A nanobody against the Labedella DUF4180 domain-containing protein

Target sequence: MESITYGENTVLLVDELGGALSTPDDATTLLEAAFSEHATVVAVPVGRFDPLFFDLSTGFAGEFLQKFVTYRIAIAIVGDISETIAGSAALSAFVVESNRGAHVWFVPDVSAIESLVGRLDPR

Starting nanobody, numbered sequentially rather than by an antibody scheme: QVQLVESGGGSVQAGGSLRLSCAASGQTLSSYSAGWFRQAPGKEREGVAALIPSDGEAYYADSVKGRFTVSLDNAKNTVYLQMNSLKPEDTALYYCAAFRFNFGADSPNLLTFYWGQGTQVTVSA

Folding the sequences together gives this model.
């Protein structure tokens, strides 16, 4: 996994290829890597998630993302989700609400994270 | 601790209209995202319509855009789904849902759902 830095914020870049992220323990593994790299943000390509992540009623997204909120590390979900949003009003609502905050971001590409890190608390 | 009770389901011919109601008790819906899900036999549950409390905007699945309208009556603590130009493909069990995104670090769950019992909508050709 690679990282990039924007001022005081290090972004851990999760690889596009790898096993599907399908359990809350997968979030713990990413957080351990983030702590090891002193990252404040973890960027996860949208294709790395089990498709059930985007069905909010399964509870997977809630449990997975809660780990990041608990440990005060932001997560950016990177890629094109336009087709997935088109099929789900609840996901559309979640994306809008998430993008207004400083915890979970849905962005088209990694470069969009640069403008969002200013929302994070200084450590 | 939100209780949701749906009503207004039933049978209608294609091209017809129905209005579903979901009365909430326990807490006001104004602090929740509220909306409607549906599930037909052998299919995955689909989020059909939702309202966001922070801006009052409505979101729809593409399959129902232009035909369905979600609205909230704060005085009655009730969310509605107006369904027009109904098609046989709209046949499903419709659930009201209230959900909230809890981005607090000490919250046990980021995303919490409260569900109604469901109301059947059947659209005949």
């Amino acid at each position: 996994m690679e990282s990039i830095t924007y001022g005081e914020n290090t972004v851990l870049l999760v690889d596009e290829l790898g096993g599907a992220l399908s359990t809350p323990d997968d979030a713990t593994t990413l957080l351990e890597a983030a702590f090891s790299e002193h990252a404040t943000v973890v960027a996860v390509p949208v294709g790395r998630f089990d498709p059930l992540f985007f069905d909010l009623s399964t509870g997977f997204a809630g449990e997975f993302l809660q780990k990041f909120v608990t440990y005060r590390i932001a997560i950016a979900i990177v890629g094109d989700i336009s087709e997935t949003i088109a099929g789900s009003a609840a996901l559309s609502a979640f994306v809008v609400e998430s993008n207004r905050g400083a915890h979970v971001w849905f962005v088209p590409d990694v470069s969009a994270i640069e403008s969002l890190v200013g929302r994070l608390d200084p450590r | 601790q939100v209780q949701l009770v749906e009503s207004g389901g039933g049978s209608v011919q294609a091209g017809g209209s129905l209005r579903l109601s979901c009365a909430a008790s326990g807490q006001t819906l104004s602090s929740y995202s509220a909306g409607w899900f549906r599930q037909a036999p052998g299919k995955e549950r689909e989020g059909v319509a939702a309202l966001i409390p922070s801006d009052g905007e409505a979101y729809y699945a593409d399959s129902v855009k232009g035909r369905f309208t979600v609205s909230l009556d704060n005085a009655k603590n009730t969310v509605y789904l107006q369904m027009n130009s109904l098609k046989p493909e709209d046949t499903a069990l419709y659930y009201c849902a209230a959900f909230r995104f809890n981005f607090g670090a000490d919250s046990p769950n980021l995303l919490t759902f409260y569900w109604g019992q469901g109301t059947q909508v059947t659209v005949s050709a």

The site on this DUF4180 protein was largely helical. The binder's CDR2 lay along the target helix running from A89 to R100, covering small and nonpolar residues and making polar contacts with E97 and R100. CDR3 reached from that helix across target F94 to L56, L65 and Q66, while the framework touched target S57, A86, A89 and A90. All structures and binding effects described here were computed, and none was measured.

1. L111F made no appreciable difference to predicted complex formation. In CDR3, the leucine had touched only target L56, whereas the ring also reached A61, G62 and F94. Binder N109 and L110 picked up target G62, although L110 lost its packing against Q66. The wider contact brought no net benefit, and the starting design remained the current lead.

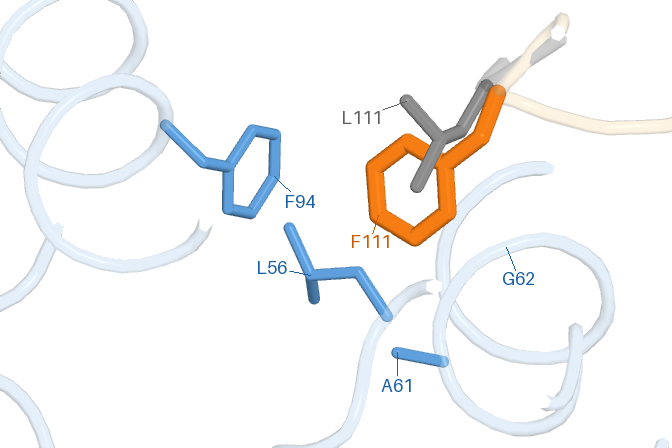
L111F, with the old side chain in gray, the new one in orange and target L56, A61, G62 and F94 in blue. Each close-up shows one of several predicted models, with close polar atoms joined by dashes; the discussion ignores those that don't recur across predictions.

2. The F103Y variant was predicted to associate more readily, and became the current lead. This CDR3 ring kept target H103 but traded S98 and V104 for V69. Next to it, the backbone of binder G104 and A105 gained hydrogen bonds to target Q66 and T70, so the benefit may have come from reseating the loop.

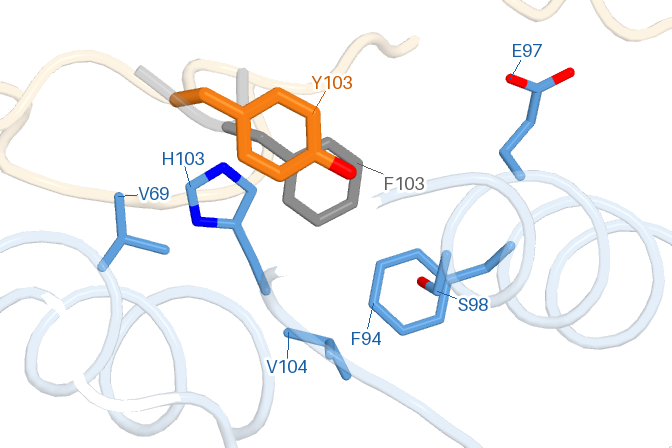
F103Y among target V69, S98, H103 and V104.

3. L110T was, in short, far worse for predicted binding. The CDR3 leucine had lain against target G62, L65, Q66 and F94. Threonine added hydrogen bonds to Q66 but let go of L65 and F94, suggesting that polar contacts could not replace a well-covered hydrophobic patch.

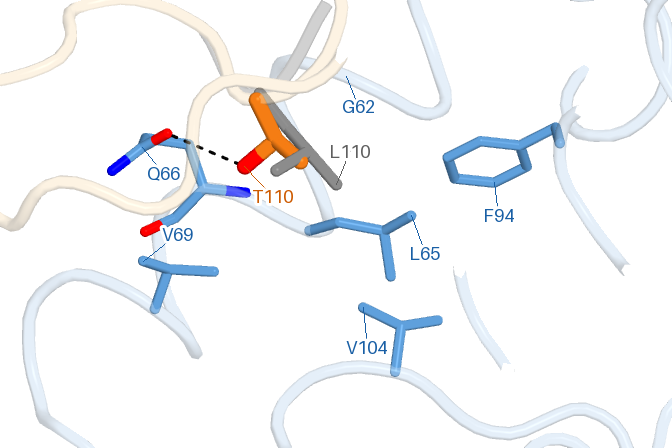
L110T beside target G62, L65, Q66 and F94.

4. F101V came out as affinity-neutral in the prediction and was not kept. Valine held on to target F94 while giving up E97 and S98, so the outer reach of this CDR3 ring appeared dispensable.

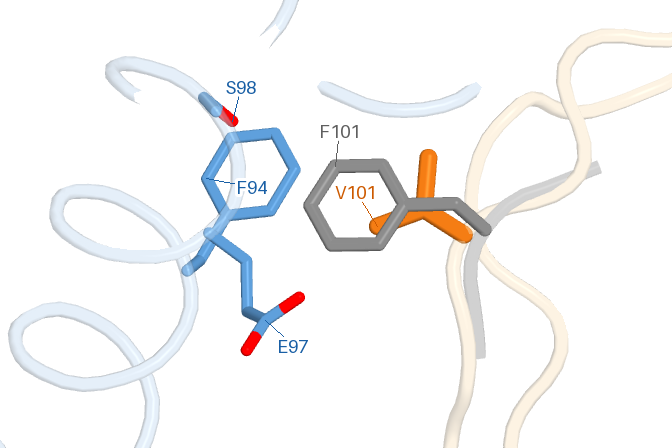
F101V with target F94, E97 and S98.

5. F113Y meant a loss in modelled complex formation. Both CDR3 rings rested on target L56, and the contacts did not explain the difference. One possibility was the cost of bringing a hydroxyl into nonpolar surroundings.

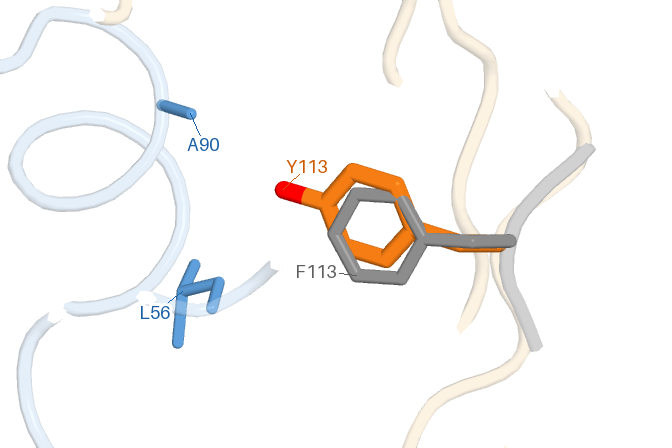
F113Y near target L56 and A90.

6. The L111I variant was expected to associate more readily, and was carried forward with F103Y. Leucine by now touched target L56 and F94, and isoleucine added G62, while binder Y103 gained a hydrogen bond to the backbone of target S98. Since phenylalanine had also reached G62 without benefit, the fit of the branched side chain probably mattered more than that contact alone.

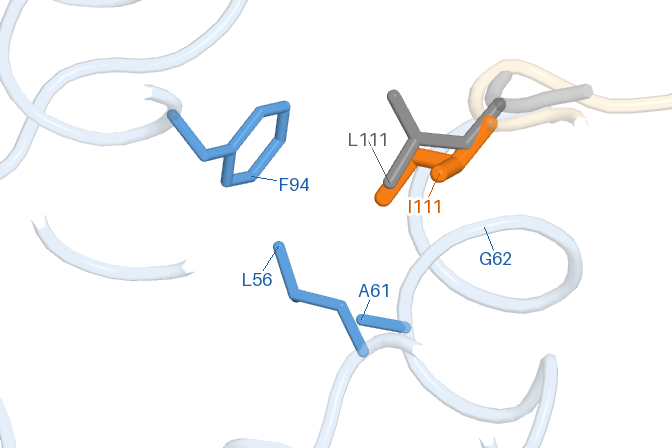
L111I against target L56, A61, G62 and F94.

7. For I52L, the prediction in a word was better, and the substitution joined the current lead. In the preceding lead, this CDR2 isoleucine had touched only target A93, whereas leucine spanned A93, V96 and E97. Binder Y103 also settled against E97. Moving the branch one carbon outward seemed to match the helix surface more closely.

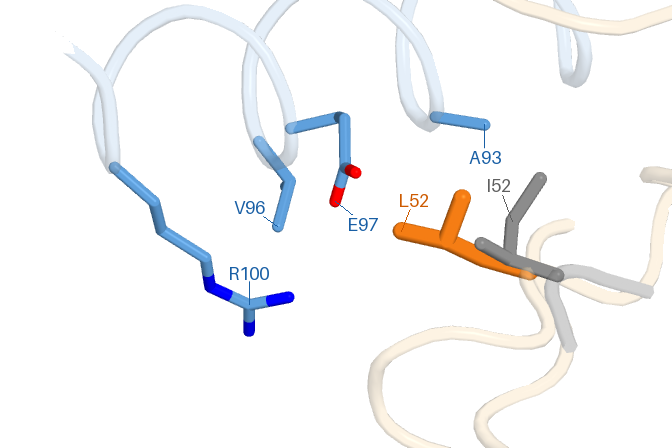
I52L alongside target A93, V96, E97 and R100.

8. P108D was computed to be affinity-neutral and was left behind. Either residue at this CDR3 position merely grazed target Q66, which probably explained why a charge was tolerated. A new hydrogen bond from binder S107 to Q66 brought no evident advantage.

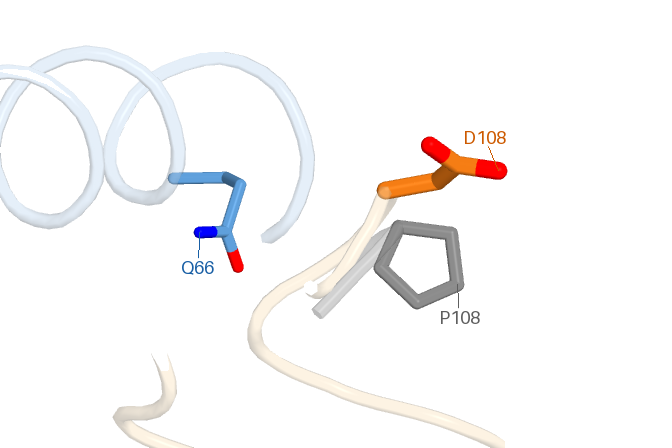
P108D next to target Q66.

9. A105P left predicted complex formation about the same, so the current lead stood. The alanine backbone in CDR3 had hydrogen-bonded to target T70, while proline, which has no amide hydrogen, only brushed Q66, V69 and T70. That bond apparently contributed little, or a stiffer loop made up for it.

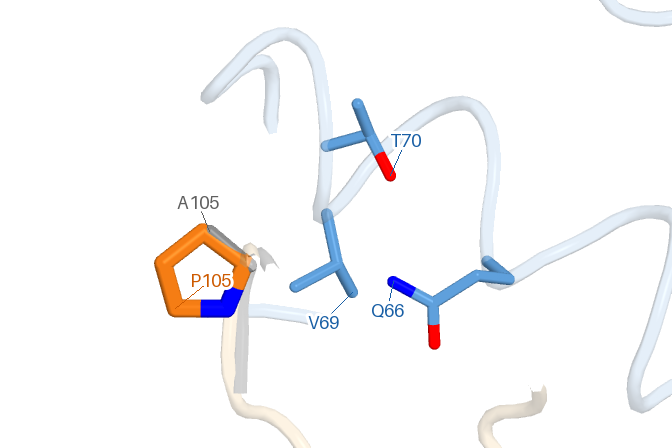
A105P with target Q66, V69 and T70.

10. The Y59S variant was predicted to associate far less readily than the current lead. The CDR2 tyrosine had covered target A89, S92, A93 and V96, and serine reached only A89. The likely cost was uncovering a stretch of helix whose small side chains suited a broad ring.

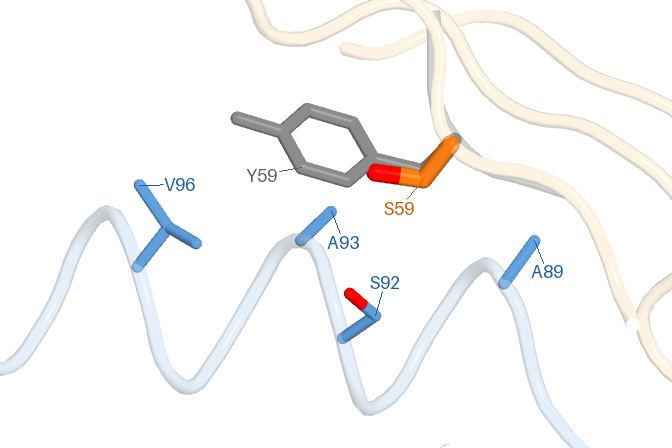
Y59S facing target A89, S92, A93 and V96.

11. F101P was, put simply, worse for modelled binding. Proline kept target F94 and E97 but lost A93, and binder Y103 lost its packing on target E97 and a hydrogen bond to S98. Because valine had been tolerated here in an earlier lead, backbone restriction was a likelier cause than removal of the ring.

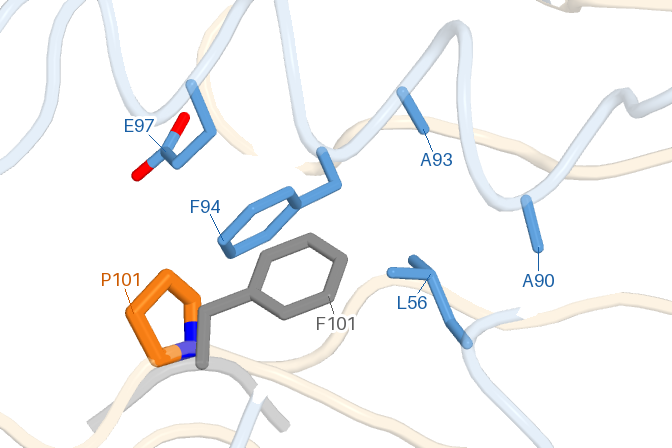
F101P near target A93, F94 and E97.

12. Y59I was strongly affinity-reducing in the prediction. Isoleucine retained target A89, S92 and A93 but fell short of V96, and binder D55 no longer rested against target R100. Taken with the serine result, this suggested that the position needed the length and flat face of tyrosine, beyond mere hydrophobicity.

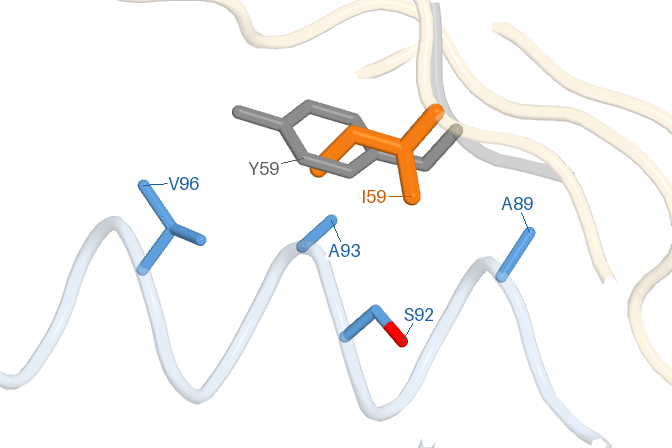
Y59I beside target A89, S92, A93 and V96.

13. N109Y brought a loss in predicted complex formation. The CDR3 asparagine had sat against target G62, whereas tyrosine only skimmed Q66. Binder G104 also lost its hydrogen bond to Q66 and binder L110 came off target F94, as though the larger residue had unsettled the loop.

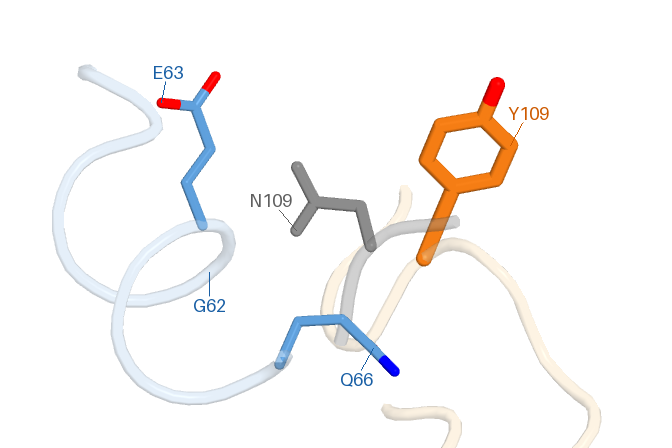
N109Y with target G62, E63 and Q66.

14. The L110Y variant was modelled as associating far less readily. Tyrosine kept leucine's partners and added target V69, V104 and a hydrogen bond to S98. However, binder Y103 lost its hold on target E97 and a bond to S98, and binder F101 left target A93. The ring may have won its contacts by crowding its neighbours.

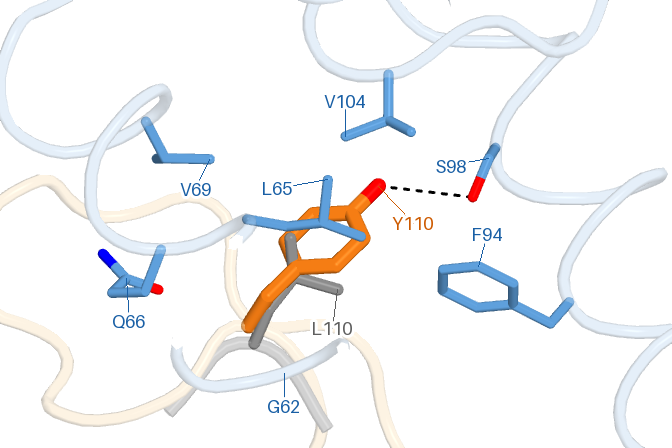
L110Y among target L65, Q66, V69, F94, S98 and V104.

15. The predicted verdict on F99K was far worse. Lysine still met target A90 from CDR3, but binder Y103 slipped off target E97 and binder S107 lost its backbone bond to target Q66. Placing a charge against a nonpolar surface was a plausible penalty.

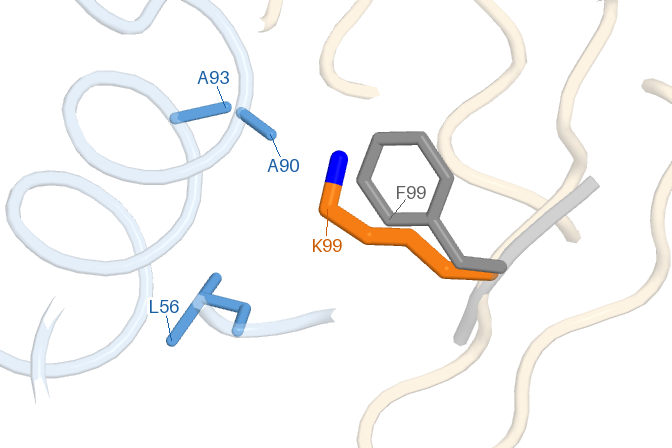
F99K near target L56, A90 and A93.

16. S54P was computed to be sharply affinity-reducing. The CDR2 serine had hydrogen-bonded to target E97 and R100, while proline found no lasting partner, and the salt bridge from binder D55 to R100 went too. Losing the hydroxyl and constraining the turn presumably undid this polar cluster.

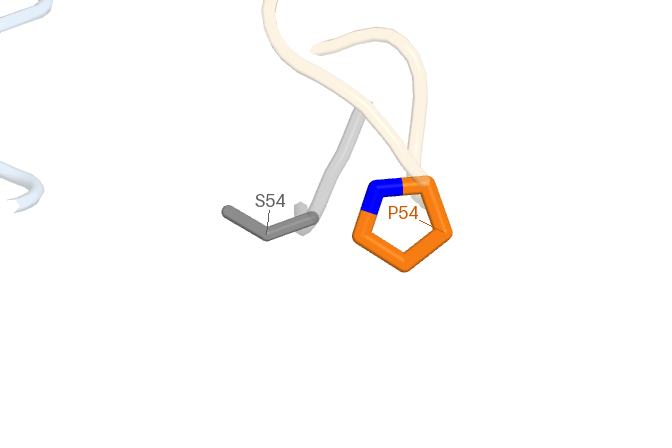
S54P, with the old binder overlaid on the new pose and no target residue near enough to draw.

17. A50Y caused a large loss in predicted complex formation. The CDR2 alanine had nestled against target A89. Tyrosine added A90, but binder F101 lost target A93, and binder Y103 lost target E97 and a bond to S98. There seemed to be too little room for a ring without disturbing CDR3.

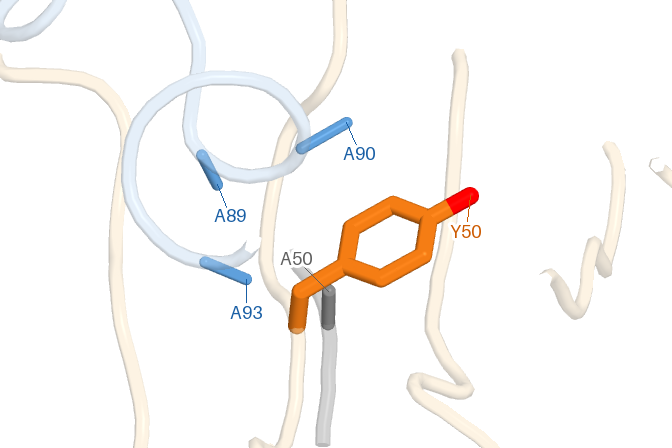
A50Y against target A89, A90 and A93.

18. The D55E variant was expected to associate less readily than the current lead. The binder's CDR2 aspartate had formed a salt bridge with target R100, but glutamate made no persistent contact. Binder E57 took over the bridge, yet binder S54 lost its bonds to target E97 and R100. With the charge unchanged, side-chain length appeared to be what mattered.

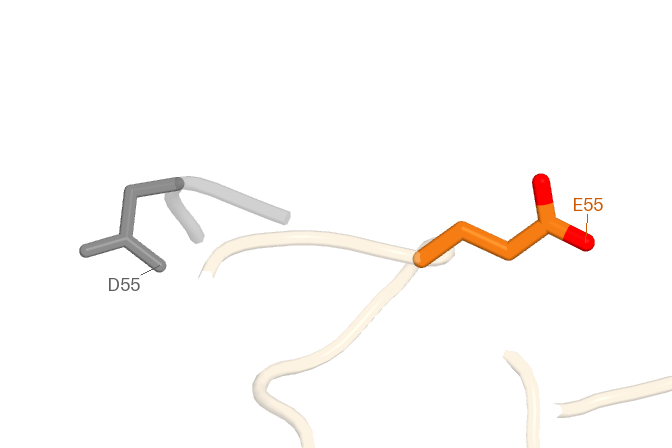
D55E, with the old binder superposed on the new pose and no target residue close enough to show.

The best design combined I52L, F103Y and L111I. It was predicted to bind far better than the starting nanobody, and its interface was modelled with confidence.

Final sequence: QVQLVESGGGSVQAGGSLRLSCAASGQTLSSYSAGWFRQAPGKEREGVAALLPSDGEAYYADSVKGRFTVSLDNAKNTVYLQMNSLKPEDTALYYCAAFRFNYGADSPNLITFYWGQGTQVTVSA

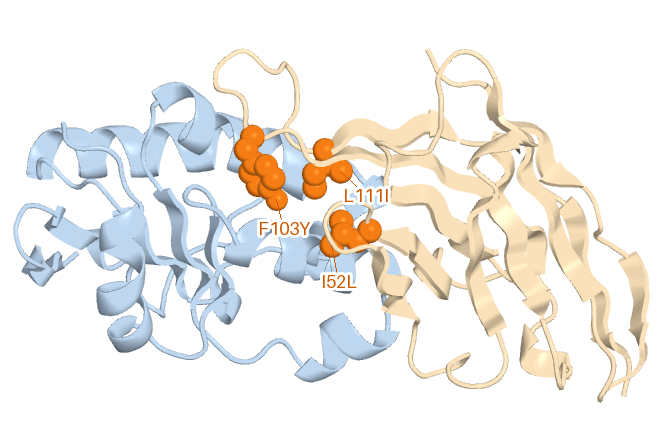
The final complex, with the target in pale blue, the binder in pale orange and the I52L/F103Y/L111I side chains as orange spheres.

Along the target helix from A89 to R100, the predictions favored a close fit from CDR2: a small alanine at binder position 50, leucine at 52 and a broad tyrosine at 59. At the polar end they favored the short binder residues S54 and D55, which together held target E97 and R100.

In CDR3 they favored medium-sized aliphatic residues, L110 and I111, over target L56, G62, L65 and F94, with phenylalanine at binder positions 99 and 113, tyrosine at 103 and asparagine at 109. Binder positions 101, 105 and 108 tolerated valine, proline and aspartate, respectively. The predictions argued against tyrosine at 50, 109, 110 or 113, smaller residues at 59, threonine at 110, lysine at 99, a longer acid at 55, and proline at 54 or 101. Overall, they rewarded conservative adjustments of shape, and extra contacts were a poor guide when neighbouring residues lost theirs.